Substitutions in a minibinder against an FHA domain-containing protein from Roseimaritima

Target sequence: MMTLSTPNDQVRHSGSPDSWVLWVDGSGGFLIVDQSQVTIGGPASEREATIGVQADLHRREAALSRHRGEYRIEPLDGRVSIAEQMITETVSLRAGEPFTLGSHVRFWFHQPHPLSASAKLSVEPRTRLRPHVDAVLWLDDTLVLGPSDDCHVQVPHAEGPLVLMRRGARWQVKPTVGKVAWRALTPGRRLDGLGISMTLEPR

Starting binder, 75 residues: MKAIIKKLKKLMEEQKDQKYTVDEITEILNELVKEFGATTPRIFAKLFVLLRKAGYSVDETDEILERVEEVVEKM

The predicted pose of the binder on its target:
Amino acid sequence: MMTLSTPNDQVRHSGSPDSWVLWVDGSGGFLIVDQSQVTIGGPASEREATIGVQADLHRREAALSRHRGEYRIEPLDGRVSIAEQMITETVSLRAGEPFTLGSHVRFWFHQPHPLSASAKLSVEPRTRLRPHVDAVLWLDDTLVLGPSDDCHVQVPHAEGPLVLMRRGARWQVKPTVGKVAWRALTPGRRLDGLGISMTLEPR
Amino acid sequence: MKAIIKKLKKLMEEQKDQKYTVDEITEILNELVKEFGATTPRIFAKLFVLLRKAGYSVDETDEILERVEEVVEKM
């Protein structure tokens, strides 16, 4: 038998998180991921699945993957249905397309900003995600927050858009107009701009 | 999609293997802005994303959009 833990250090990620939670006042919570492949699983997955679902799903229900802006889904130990058809192989997702895991867990795949490869997964309101967020944001370079429906995070009363980027281990935010510097979005510290208030946590 | 975004997207698709220099793309955008009128912060967000997708660094994108914004302010 082999043990992999050290007595004084339980940092299993070697210092860098694989995902983050973004809280945006008035809009909700968002799990941010940036891996080329993520898994969806039920409660038995604990934290092994990238996206946890409080529903009767297998530990590894399905996988989603991204390559050069193309998003795909495949069943793993569970069932995936698109357009009322159970799929048995990897299938490409289109913006706006719903898919169902197991018998009734429904997600929608979105690409709200047509020029960005970043995507959004929403889930039927009665379904709870782990962590308890309202949607998943799949980062590819930039996320846009603002009042318009083509923003990845919509804040209807915001004064204008902010661009959110990850540069190495750091997250930075900037308005798209005005000669202003990029502002750090530091875990545990609120950032306010253009009527948008946000807080970032590592997962 | 605004006409400016559609035109720029077409131009970038046509240049496949070689992107315009910062000066060249700035001049193109300045001409488009003058032709189609003032732009909004929403359009600048789309321009930011498009320039990043076209391979301009963050610093290059910032420079381009700051220069275009100066032209817009003078209109």

All structures and effects reported here come from prediction, and none is measured.

The first mutant combines R42L, D62E, E66L and E69L, and the predicted effect on binding is strongly unfavorable. In the starting design, R42 on binder helix 3 forms a salt bridge with target D150. On helix 4, D62 pairs with target K174 and hydrogen-bonds to W182, E66 rests against K179, and E69 hydrogen-bonds to the G178 backbone. Leucine side chains can make none of these polar bonds. The mutant has no reliable docked pose, so individual costs are unknown. The start remains the incumbent, the best design so far.

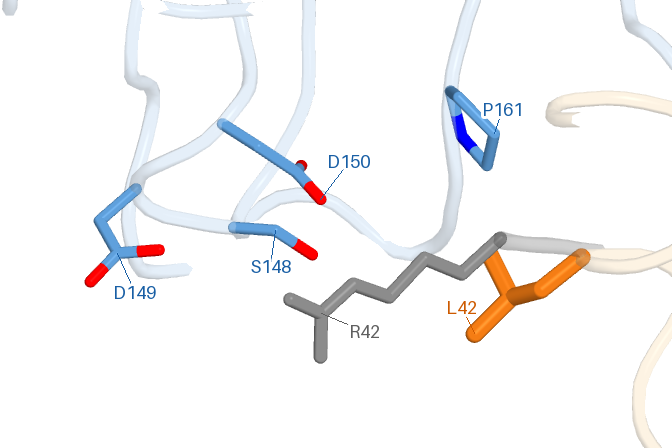
R42L on the incumbent's pose near target S148, D149, D150 and P161, with the old side chain gray, the new one orange and target residues blue. In every panel, a dashed line is a polar contact in that particular model; the text follows the consensus of the predictions, so the two can differ.

In the F44V, A45F, K53R, V58I mutant, the modelled interaction is greatly weakened. Binder F44 and A45 lie against target T176, with V177 and P161 as their respective neighbors. V58 meets M165, R167 and W182, while K53 only grazes L115. Shrinking one side chain and enlarging the next may spoil the fit, but no dependable complex emerges to show it.

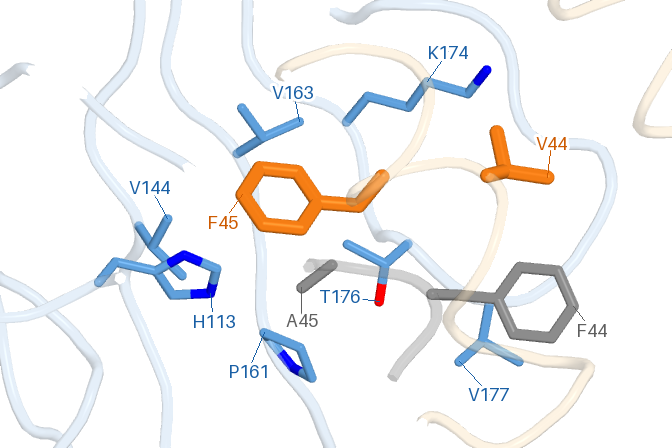
A45F and F44V near target H113, V144, P161, V163, K174, T176 and V177.

Together, K46Y, V49Q, D62F and E69H make the binder's predicted binding much worse. Binder K46 and V49 both sit against target H113 and L115, and K46 also pairs with D150. The mutant puts an amide into nonpolar packing at 49 and removes the acids facing K174 and G178. Its placement is too uncertain to assign blame among the substitutions.

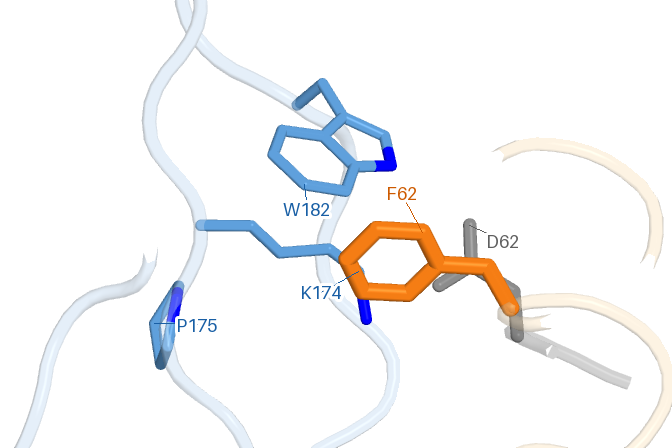
D62F on the incumbent's pose near target K174, P175 and W182.

F48A, compared with the incumbent, is predicted to reduce affinity sharply. The ring of binder F48 extends from helix 3 onto target T142, V163, M165 and W182, a largely hydrophobic patch. A methyl group cannot cover that surface, which probably explains why this one change leaves no credible binding pose.

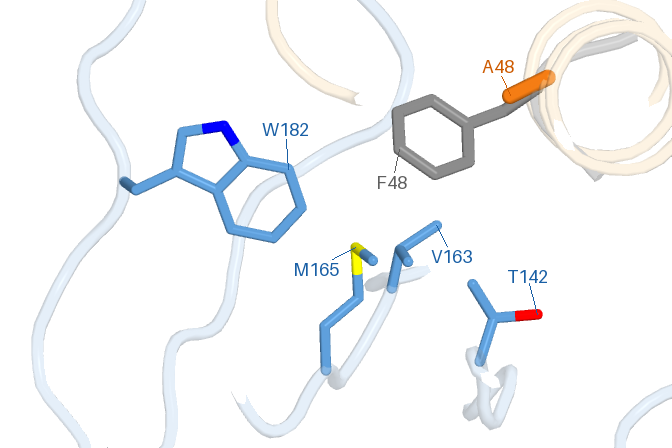
F48A on the incumbent's pose near target T142, V163, M165 and W182.

I'd call F44S a heavy loser for predicted binding. Binder F44 covers target loop residues T176 and V177, and with a small, polar serine the model cannot place the binder with confidence. The position appears to need nonpolar bulk. That agrees with the earlier mutant containing F44V, although only serine is tested alone.

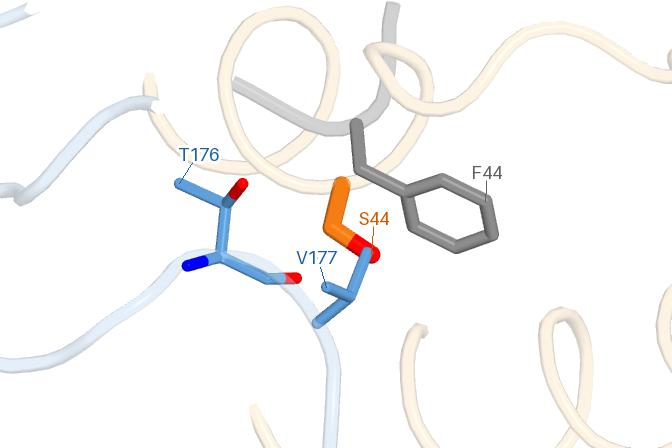
F44S on the incumbent's pose near target T176 and V177.

L47M is expected to raise affinity. Neither leucine nor methionine at this helix 3 position makes lasting contact with the target. Elsewhere, binder I5, K9 and K46 gain packing against target P114. The flexible methionine may let helices 1 and 3 settle differently, but the contacts give no direct explanation. L47M becomes the incumbent.

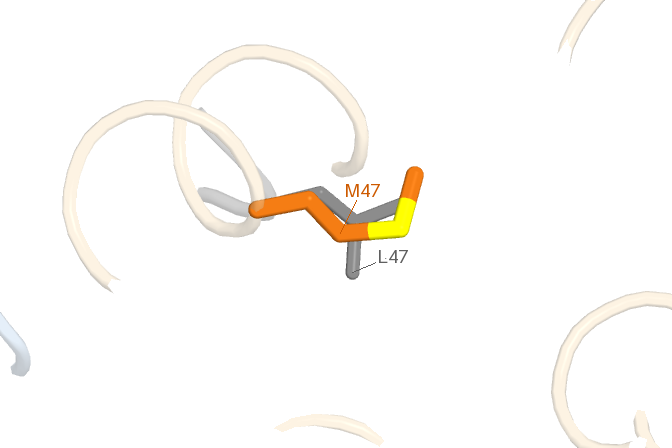
L47M, with no target residue close enough to be drawn.

For R52T, the computed call is strongly unfavorable. Binder R52, on helix 3, lies against target D141 and M165 and forms a salt bridge with D141. Threonine has neither the reach nor the charge, and no reliable pose remains. Both the ion pair and the packing of the long side chain could matter.

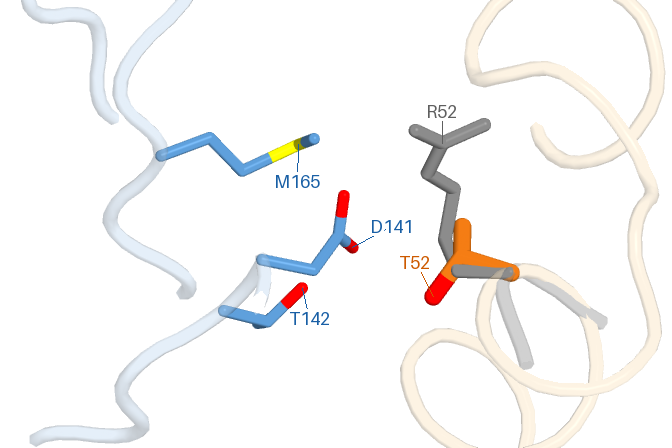
R52T on the incumbent's pose near target D141, T142 and M165.

With P41A, R42M, A45I and E69Y, the predicted interaction is far weaker. Binder P41 packs against target P161 and V177, and A45 against P161 and T176. Isoleucine may crowd the latter site, while methionine gives up the R42 bridge to D150 and tyrosine replaces the acid that bonds to G178. Without a trustworthy complex, these remain possibilities.

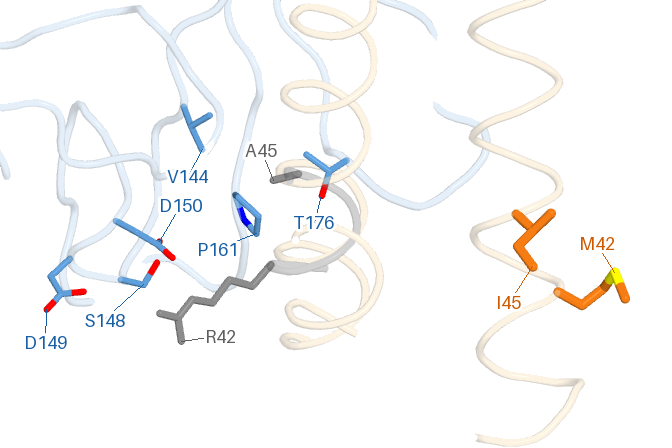
R42M and A45I on the incumbent's pose near target V144, S148, D149, D150, P161 and T176.

V49L makes little difference to predicted binding. Leucine keeps the valine's contacts with target H113, L115 and S116 and also reaches T142 and V144, but binder I5 and K46 lose their packing on P114. The gains and losses may cancel. The site evidently accepts a somewhat larger aliphatic residue, and the incumbent keeps V49.

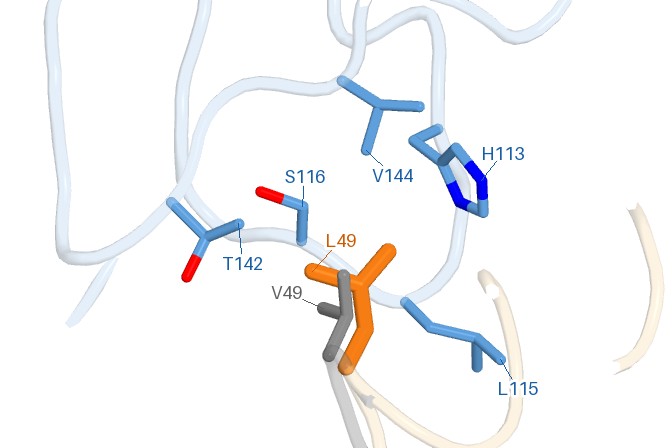
V49L near target H113, L115, S116, T142 and V144.

K46Y is predicted to enhance affinity over the incumbent. The binder's lysine packs against target H113 and P114 and forms a salt bridge with D150. Tyrosine retains that packing, extends it to L115 and D150, and hydrogen-bonds to D150. A broad ring with a polar tip seems to suit this mixed surface, even though the K9 contact with L115 and the A45 contact with T176 lapse. K46Y was also in the much poorer third mutant, a reminder that a combination can hide a useful substitution. It joins L47M in the incumbent.

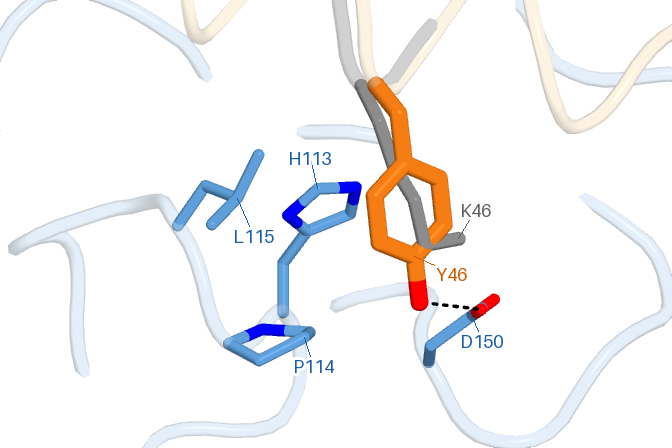
K46Y near target H113, P114, L115 and D150.

I'd call the set K6E, Q15N, A45T and D59E a winner for predicted binding. Binder positions 6 and 15, on helix 1, have no persistent target contact before or after. T45 keeps the alanine's packing on target P161, adds V144, and hydrogen-bonds to T176 through both side chain and backbone. E59, one methylene longer than aspartate, gains a salt bridge with target R167. Nearby packing shifts, with binder F48 trading M165 for T176 and F44 losing T176. T45 and E59 are the plausible contributors, but neither is tested alone. All four are carried forward.

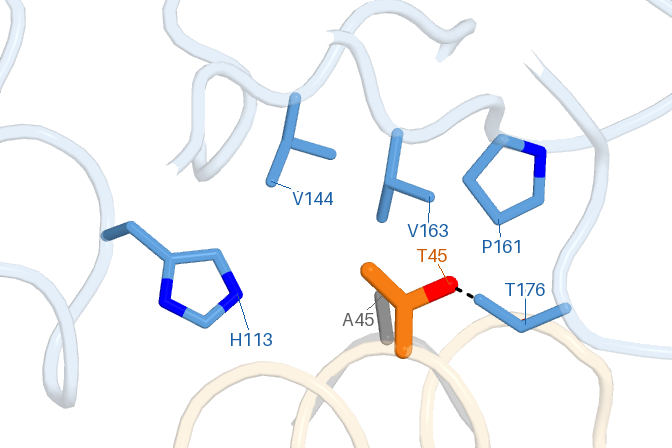
A45T near target H113, V144, P161, V163 and T176.

K53Q is expected to leave affinity about intact. Binder K53 only brushes target L115 and A117, and glutamine does the same while also skimming S116 and D140. The positive charge seems to contribute little at this edge of the interface. The incumbent is unchanged.

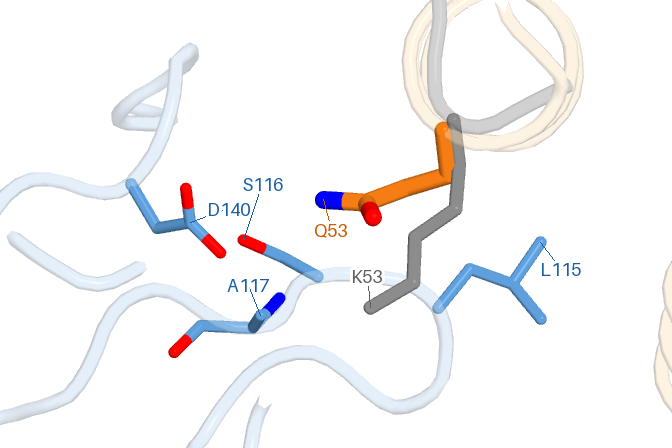
K53Q near target L115, S116, A117 and D140.

For T45V, L50Y, D62S and E70K together, the predicted effect is unfavorable. Binder V45 packs more widely than threonine, adding target H113 and V163, and keeps the backbone bond to T176, but it lacks the hydroxyl for the side-chain bond. S62 loses the K174 salt bridge and the W182 hydrogen bond. K70 loses the bridge that E70 makes with target K179, and Y50, like leucine, hardly meets L115. The extra packing apparently fails to repay the lost polar bonds, whose separate shares are unknown. The incumbent stays.

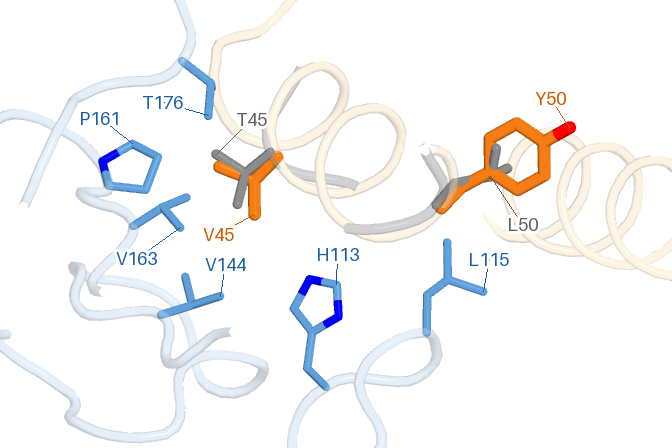
T45V and L50Y near target H113, L115, V144, P161, V163 and T176.

In the I5D, L8T, Y46K, E59D mutant, the modelled interaction is severely weakened, with no convincing pose. Y46K removes the ring beside target H113, P114 and L115, and E59D shortens the acid that reaches R167. Both restore residues found in earlier designs that docked well, so suspicion also falls on helix 1. Binder I5 and L8 make only glancing contact with P114 and L115, but polar replacements could disturb the binder's own packing. That idea is untested.

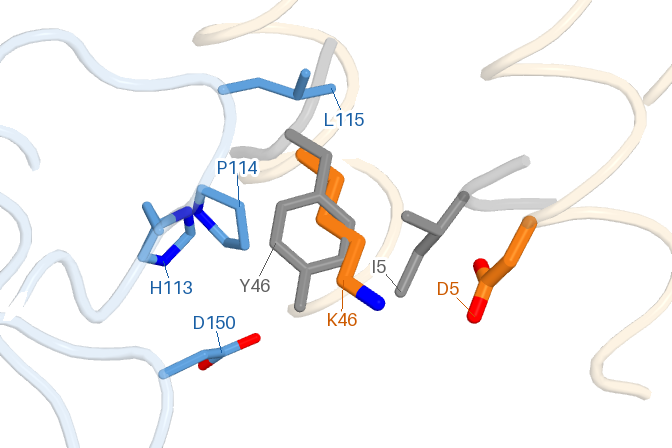
Y46K and I5D near target H113, P114, L115 and D150.

G37Q leaves predicted binding essentially the same. The position lies in a binder loop, and neither residue holds a contact with the target. The loop appears to tolerate a side chain, and the incumbent keeps G37.

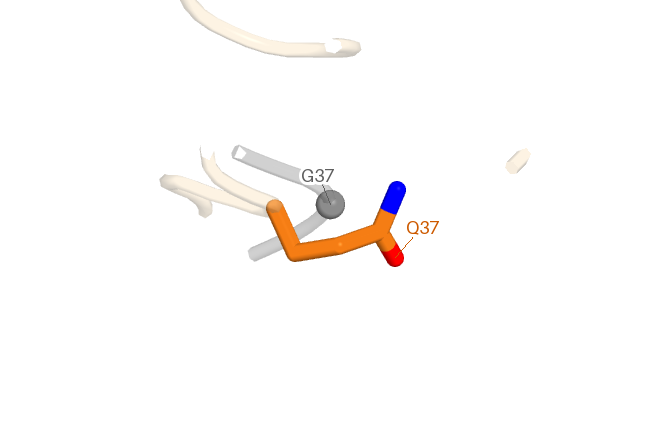
G37Q, with no target residue close enough to be drawn.

The best design overall carries K6E, Q15N, A45T, K46Y, L47M and D59E. It has a confidently modelled interface and is predicted to bind far better than the start.

Final sequence: MKAIIEKLKKLMEENKDQKYTVDEITEILNELVKEFGATTPRIFTYMFVLLRKAGYSVEETDEILERVEEVVEKM

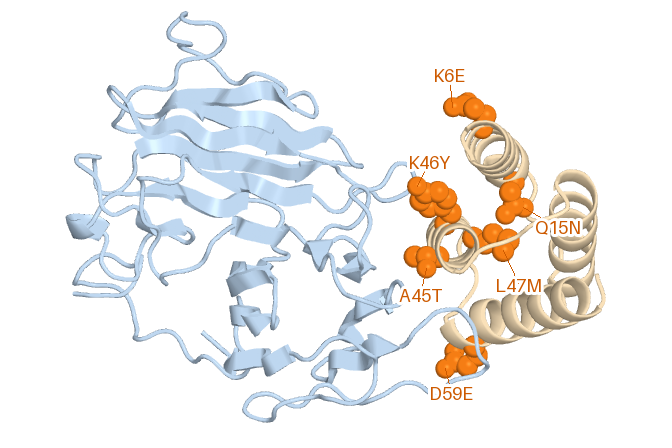
The final complex, with the target pale blue, the binder pale orange and the side chains that differ from the start as orange spheres.

The predictions favor a binder that uses helix 3 to cover the target's hydrophobic surface. They call for large nonpolar side chains at binder 48, over target T142, V163 and W182, and at 44, beside V177. Arginine at 52 reaches target D141, and tyrosine at 46 lies along H113 to L115 while bonding to D150. Valine or leucine serves at 49, and methionine at 47 seems to help indirectly.

Evidence from combined substitutions is less certain. It favors a small, hydrogen-bonding threonine at binder 45 next to target T176, retention of P41 and V58 for packing, and arginine at 42 opposite D150. On helix 4 it favors acids at 59, 62 and 70, facing target R167, K174 and K179, and at 69, facing the G178 backbone. Binder positions 37 and 53 tolerate glutamine without gain. The changes to avoid are shrinking F44, F48 or R52 and, more tentatively, putting bulk at 45, making I5 and L8 polar, or stripping the charges that pair with the target.